The starting design was a 70-residue helical minibinder set against a YCII-related domain-containing protein from Bacillota.

Target sequence: MREYIYVLKLKQAYHDEKSWTKVHHKIIEEHFMRLKKHCEEGLVVTAGKTDAVDEKGFGIVVFLAENDEEAEVFMKEDPAVLKGMMTAEVFPYRTALLKK

Starting binder: SRLAEEAERYAEEVRRAIREGDEAALERAVRRLVAVLRRMTRRERRALRRSGALYGLEYVSPTLRALILS

In silico complex, binder last:
Amino acid sequence: MREYIYVLKLKQAYHDEKSWTKVHHKIIEEHFMRLKKHCEEGLVVTAGKTDAVDEKGFGIVVFLAENDEEAEVFMKEDPAVLKGMMTAEVFPYRTALLKK
Amino acid sequence: SRLAEEAERYAEEVRRAIREGDEAALERAVRRLVAVLRRMTRRERRALRRSGALYGLEYVSPTLRALILS
Repeated sequence: MREYIYVLKLKQAYHDEKSWTKVHHKIIEEHFMRLKKHCEEGLVVTAGKTDAVDEKGFGIVVFLAENDEEAEVFMKEDPAVLKGMMTAEVFPYRTALLKK
Repeated sequence: SRLAEEAERYAEEVRRAIREGDEAALERAVRRLVAVLRRMTRRERRALRRSGALYGLEYVSPTLRALILS
């Protein structure tokens, strides 16, 4: 298992919450549930997002995968990416510090 | 803390209402969550935010966004 990070950005159409429908809220809830599950299982090391919700905002997911191809699949299966609310890019990563 | 535990329960009610598509339950849960968050200090809200309990809920309403990010 190797460490990776994927960086998420909310698409511009969704920077204004007024454009969100029930379907959009459900997608973000699915995204959260998936991250929570994988964090509890130890596959996700940490996940979070900036306070900003506009073009300056982003989220991160630090996680474990066997290789680059598996890491790409894990990122693309994120409900927020799969269902088109966010874009994402994945990188090999190394956690240097994590507060206790 | 009692307020943090209460907020966590209402946050979970919000999430459940979203999953179930129950608009009446969502409105009720949002009102309860807003009320509890208003009773918390900024320090308490920050701690709750760091725990992940409020993740993504800032998109649910402008009132929740203001309280969560304050």

Binder helix 1 lay along a target helix, with Arg15 and Arg19 forming salt bridges to target Glu29. A binder loop brought Tyr55 against target His31 and Phe32, and Tyr59 against target Leu10, Trp20, Lys49 and Val53. From helix 4, binder Arg65 paired with target Glu17.

All structures and effects on binding were computed, not measured, and reflect how a structure prediction model judged the interface. Each round was compared with the working design, the best so far. Residues belong to the binder unless marked as the target's.

## Round 1: positions 58 and 69

In p.Glu58Asp/p.Leu69Asn, the old glutamate had paired with target Lys49, and the leucine had rested on target Asp51. The pair was predicted to be strongly beneficial and became the working design. Both contacts survived, while Tyr55 gained target Gly48, Tyr59 target Ile28, and Pro62 target Glu17. A shorter acid may have drawn the loop closer, and asparagine may suit a charged neighbour better than leucine.

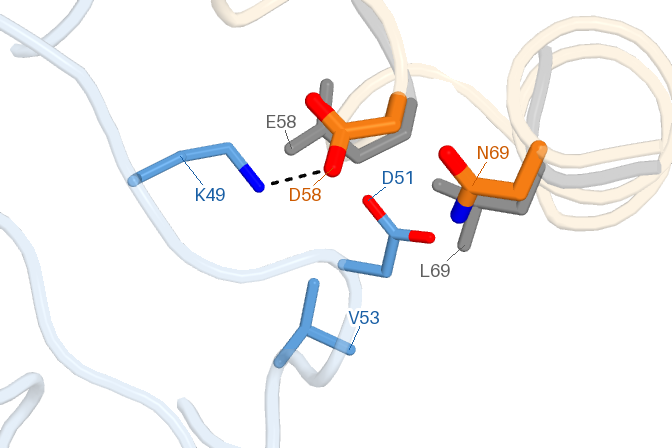
p.Glu58Asp/p.Leu69Asn near target Lys49, Asp51 and Val53, with old side chains gray, new ones orange and target residues blue. These views use one predicted model apiece and draw its polar contacts as dashes; the text counts only contacts that most of the models share.

## Round 2: positions 21 and 60

Two loop residues that only grazed target Lys22 and His25, respectively, were replaced in p.Gly21Leu/p.Val60Gln. The changes were predicted to be beneficial and were kept. Leu21 packed against target Lys22 and Lys26, Gln60 hydrogen-bonded to target His25, and Arg19 gained a backbone hydrogen bond with target Lys26. Leucine plausibly covered the lysines' hydrocarbon stems.

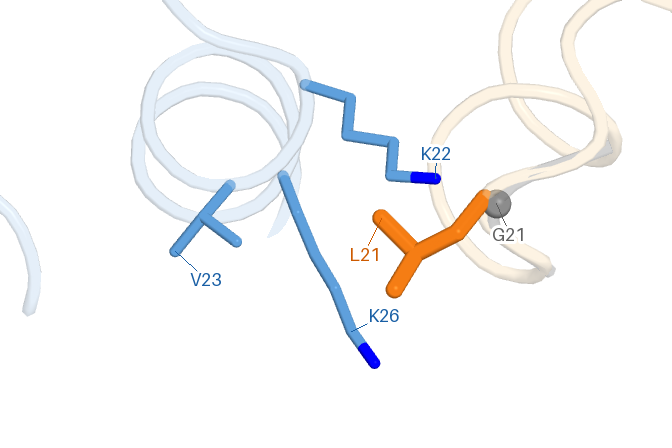
p.Gly21Leu beside target Lys22, Val23 and Lys26.

## Round 3: positions 60 and 65

Next, p.Gln60Asn/p.Arg65Lys altered the partner of target His25 and the arginine that paired with target Glu17 and lay on target Val53. The prediction was strongly deleterious. Asn60 kept the hydrogen bond but lost its packing, and Lys65 hardly reached either partner. Positive charge alone apparently could not replace arginine's reach.

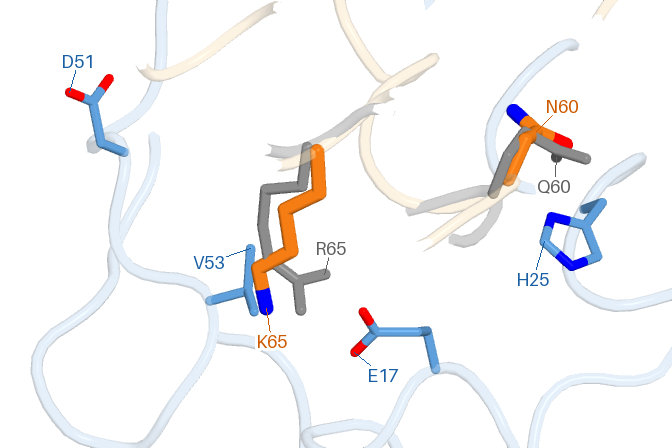
p.Gln60Asn/p.Arg65Lys with target Glu17, His25, Asp51 and Val53.

## Round 4: positions 55 and 61

Before p.Tyr55Ser/p.Ser61Thr, the tyrosine hydrogen-bonded to target His31 and packed on target Phe32, Gly48 and Lys49; the serine skimmed target Glu17. This variant was predicted to be highly deleterious. Neither new residue made much contact, the binder shifted, and Arg15 lost target Glu29 and Phe32. The ring may have been holding the pose.

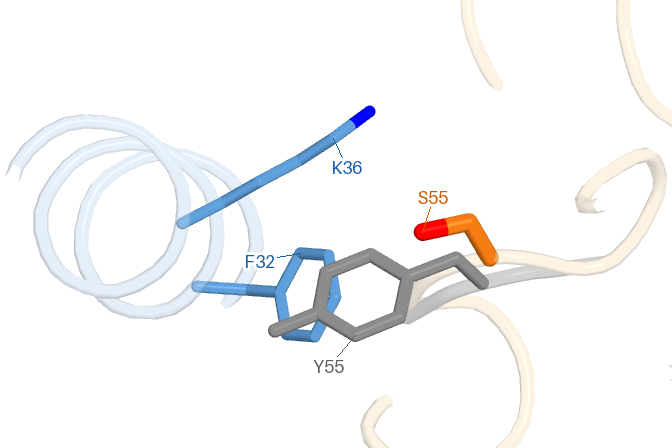
p.Tyr55Ser near target Phe32 and Lys36, with the old binder laid onto the new pose.

## Round 5: positions 15 and 59

With p.Arg15Lys/p.Tyr59Glu, the residues replaced were an arginine contacting target Glu29 and Phe32 and a tyrosine nestled among target Leu10, Trp20, Ile28, Lys49 and Val53. The effect was predicted to be severely deleterious. No reliable placement emerged, so contacts could not be read, but burying a carboxylate in that largely nonpolar pocket was probably costly.

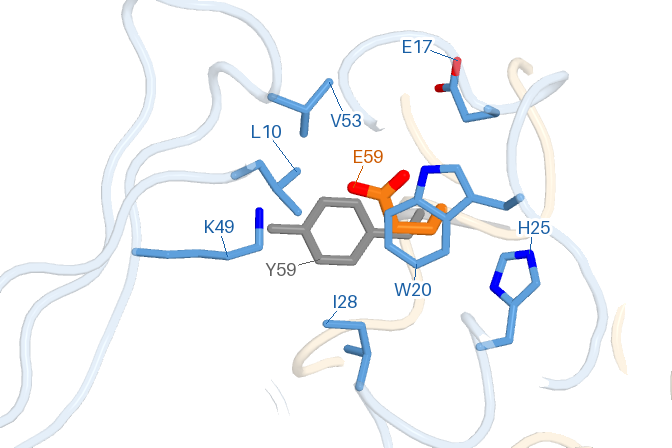
p.Tyr59Glu laid onto the earlier pose, among target Leu10, Trp20, Ile28, Lys49 and Val53.

## Round 6: positions 59 and 60

The same pocket tyrosine and the glutamine bonded to target His25 changed in p.Tyr59Trp/p.Gln60His. Together they were predicted to be deleterious. Trp59 additionally reached target Met86, and His60 hydrogen-bonded to target His25 and Glu29, but Arg19 lost its salt bridge with target Glu29. The added contacts perhaps came at the expense of a more valuable one.

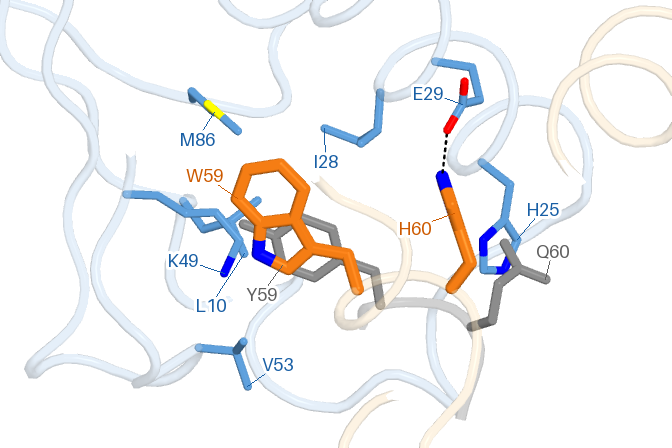
p.Tyr59Trp/p.Gln60His with target Leu10, His25, Ile28, Glu29 and Met86.

## Round 7: positions 19 and 62

In p.Arg19Asn/p.Pro62Phe, the arginine had paired with target Glu29 and leaned on target Met33, while the proline had by now only brushed target Glu17. A strongly deleterious effect was predicted. Asn19 retained just the backbone bond with target Lys26, and Phe62 added nothing, leaving the lost salt bridge a likely cause.

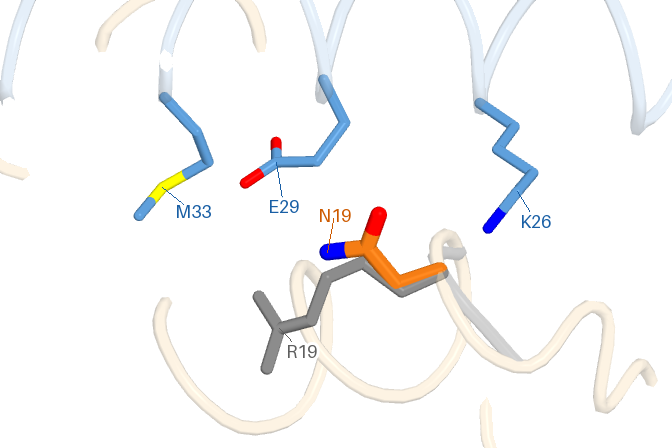
p.Arg19Asn beside target Lys26, Glu29 and Met33.

## Round 8: positions 55 and 65

The changes p.Tyr55Leu/p.Arg65Met replaced the ring on target Phe32 and the charged partner of target Glu17. They were predicted to be deleterious. Leu55 touched target Phe32 and Lys36, and Met65 rested on target Asp51 with no salt bridge. As in round 4, the binder shifted and Arg15 lost its partners, again suggesting that the tyrosine helped position it.

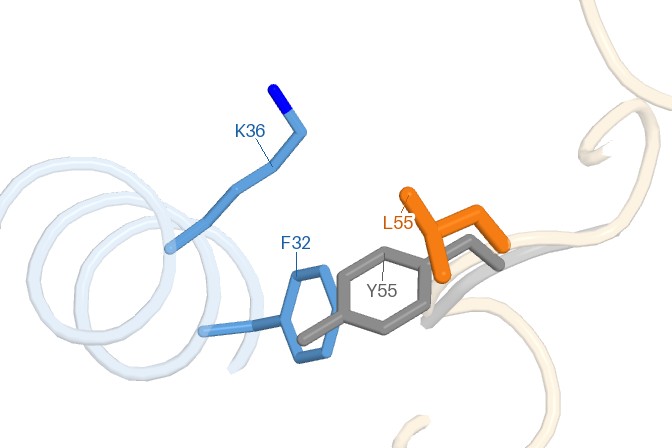
p.Tyr55Leu near target Phe32 and Lys36, with the old binder laid onto the new pose.

## Round 9: positions 59 and 65

Here p.Tyr59Phe/p.Arg65Asn removed the pocket tyrosine's hydroxyl and the arginine spanning target Glu17 and Val53. The combination was predicted to be very deleterious. Phe59 kept every pocket contact, whereas Asn65 lost the salt bridge, making position 65 the likelier cause.

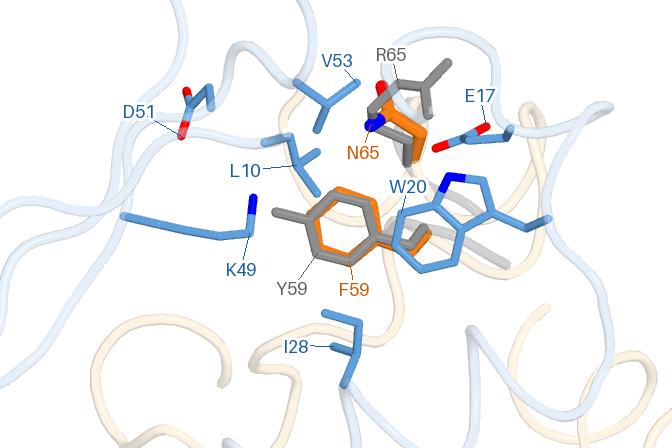
p.Tyr59Phe/p.Arg65Asn with target Leu10, Glu17, Trp20, Ile28 and Val53.

## Round 10: positions 52 and 60

Before p.Gly52Ala/p.Gln60Ala, the glycine scarcely met target Phe32 and the glutamine bonded to target His25. This pair was predicted to be beneficial and entered the working design. Ala52 packed on target Phe32, although Ala60 gave up its hydrogen bond, Tyr55 lost its bond to target His31, and Glu23 its salt bridge with target Lys22. The new methyl contact may have outweighed these apparently dispensable polar links.

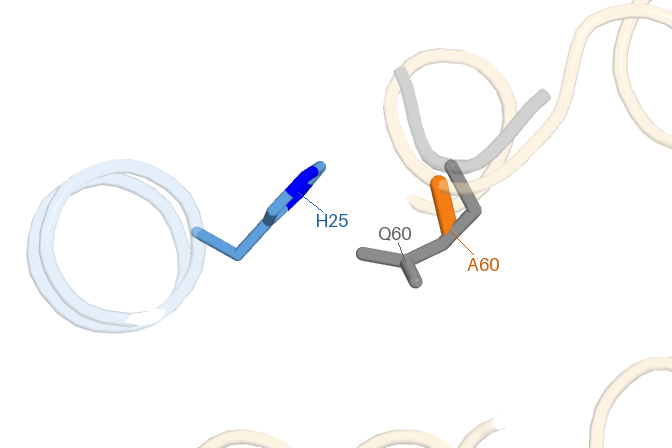
p.Gln60Ala beside target His25.

## Round 11: positions 19 and 58

Two salt-bridging residues, partners of target Glu29 and Lys49 respectively, changed in p.Arg19Gln/p.Asp58Glu. The result was predicted to be strongly deleterious. Glu58 kept its bridge, while neutral Gln19 could only pack on target Glu29 and Met33. Charge at position 19 again seemed important, though the longer acid may also have hurt.

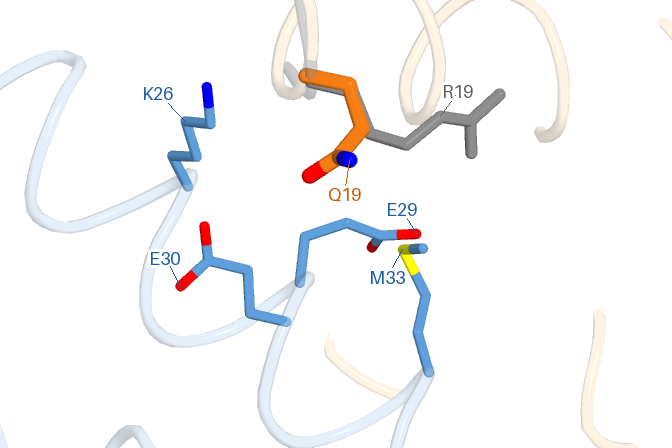
p.Arg19Gln with target Lys26, Glu29, Glu30 and Met33.

## Round 12: positions 55 and 65

In p.Tyr55Ile/p.Arg65Leu, aliphatic residues replaced the ring on target Phe32, Gly48 and Lys49 and the partner of target Glu17. The prediction was markedly deleterious. Ile55 missed target Gly48, Leu65 kept only target Val53, and Ala52 came off target Phe32. Nonpolar bulk seemingly could not substitute for a flat ring and a charge pair.

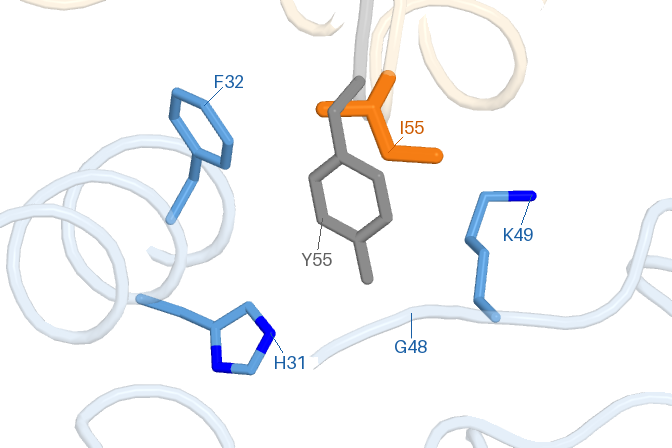
p.Tyr55Ile with target His31, Phe32, Gly48 and Lys49.

## Round 13: positions 21 and 58

The reversions p.Leu21Gly/p.Asp58Glu affected the leucine on target Lys22 and Lys26 and the aspartate paired with target Lys49. They were predicted to be highly deleterious. Glu58 still formed its bridge, but Gly21 lost the packing and Arg19 its backbone bond with target Lys26. Hydrogen bonds gained by Tyr55 and Asn69 apparently did not compensate.

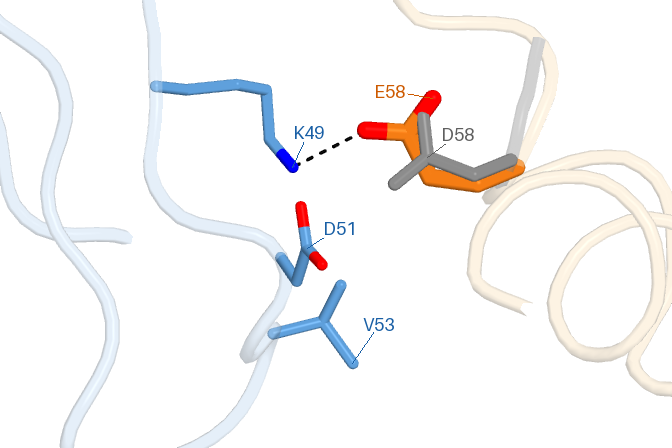
p.Asp58Glu near target Lys49, Asp51 and Val53.

## Round 14: positions 65 and 69

With p.Arg65Ser/p.Asn69Arg, the residues contacting target Glu17, Val53 and Asp51 were replaced, moving the arginine one helical turn along. A strongly deleterious effect was predicted. Ser65 lost the salt bridge and Arg69 formed none with target Asp51, suggesting that the charge needed precise placement.

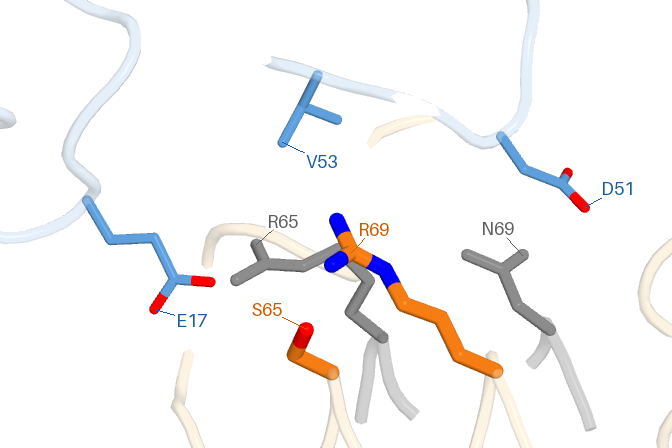
p.Arg65Ser/p.Asn69Arg with target Glu17, Asp51 and Val53.

## Round 15: positions 52 and 55

Both residues replaced in p.Ala52Ser/p.Tyr55Lys had packed on target Phe32. The changes were predicted to be severely deleterious, and the binder could not be placed with confidence. Polar groups probably suited that aromatic surface poorly, and Lys55 may have been repelled by target Lys49.

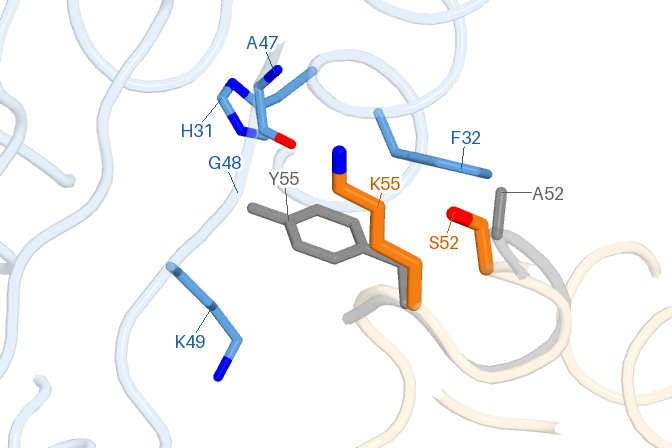
p.Ala52Ser/p.Tyr55Lys laid onto the earlier pose, near target His31, Phe32, Gly48 and Lys49.

## Round 16: positions 21 and 55

In p.Leu21Gly/p.Tyr55Phe, the leucine had covered target Lys22 and Lys26, and the tyrosine target Phe32, Gly48 and Lys49. This pair was predicted to be very deleterious. Phe55 lost target Lys49, while Gly21 repeated the losses of round 13. That recurrence implicated the missing leucine, although neither change was tested alone.

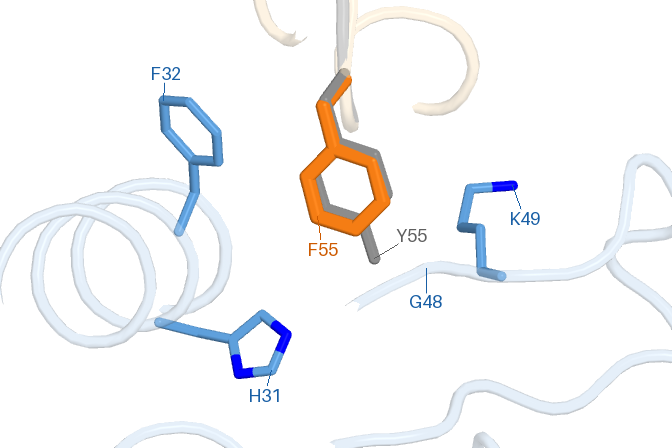
p.Tyr55Phe with target His31, Phe32, Gly48 and Lys49.

## The resulting design

The best design came from round 10 and carried p.Gly21Leu/p.Gly52Ala/p.Glu58Asp/p.Val60Ala/p.Leu69Asn. It was predicted to be a large improvement on the start, with a confidently modelled interface.

Final binder: SRLAEEAERYAEEVRRAIRELDEAALERAVRRLVAVLRRMTRRERRALRRSAALYGLDYASPTLRALINS

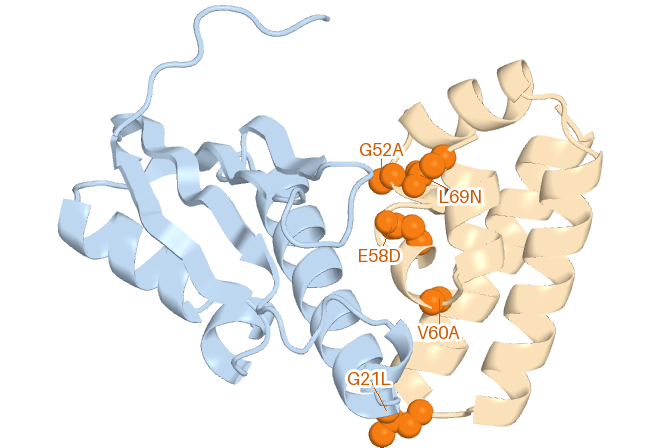
The final complex, with the target pale blue, the binder pale orange and side chains differing from the start as orange spheres.

Because changes came in pairs, individual preferences remain inferences. The predictions favored a nonpolar core: Tyr59 in the pocket around target Leu10, Trp20, Ile28 and Val53, with Tyr55 and a small Ala52 on target Phe32. Around it they favored arginines at 15 and 19 for target Glu29, arginine at 65 for target Glu17, and the short Asp58 for target Lys49. Leu21 suited the stems of target Lys22 and Lys26, Asn69 suited target Asp51, and position 60 needed no hydrogen bond.

The predictions disfavored charged or small polar residues in place of the tyrosines, aliphatic substitutes at 55, glycine at 21, and any tested replacement of the three arginines. Extra contacts did not pay when an arginine salt bridge was lost.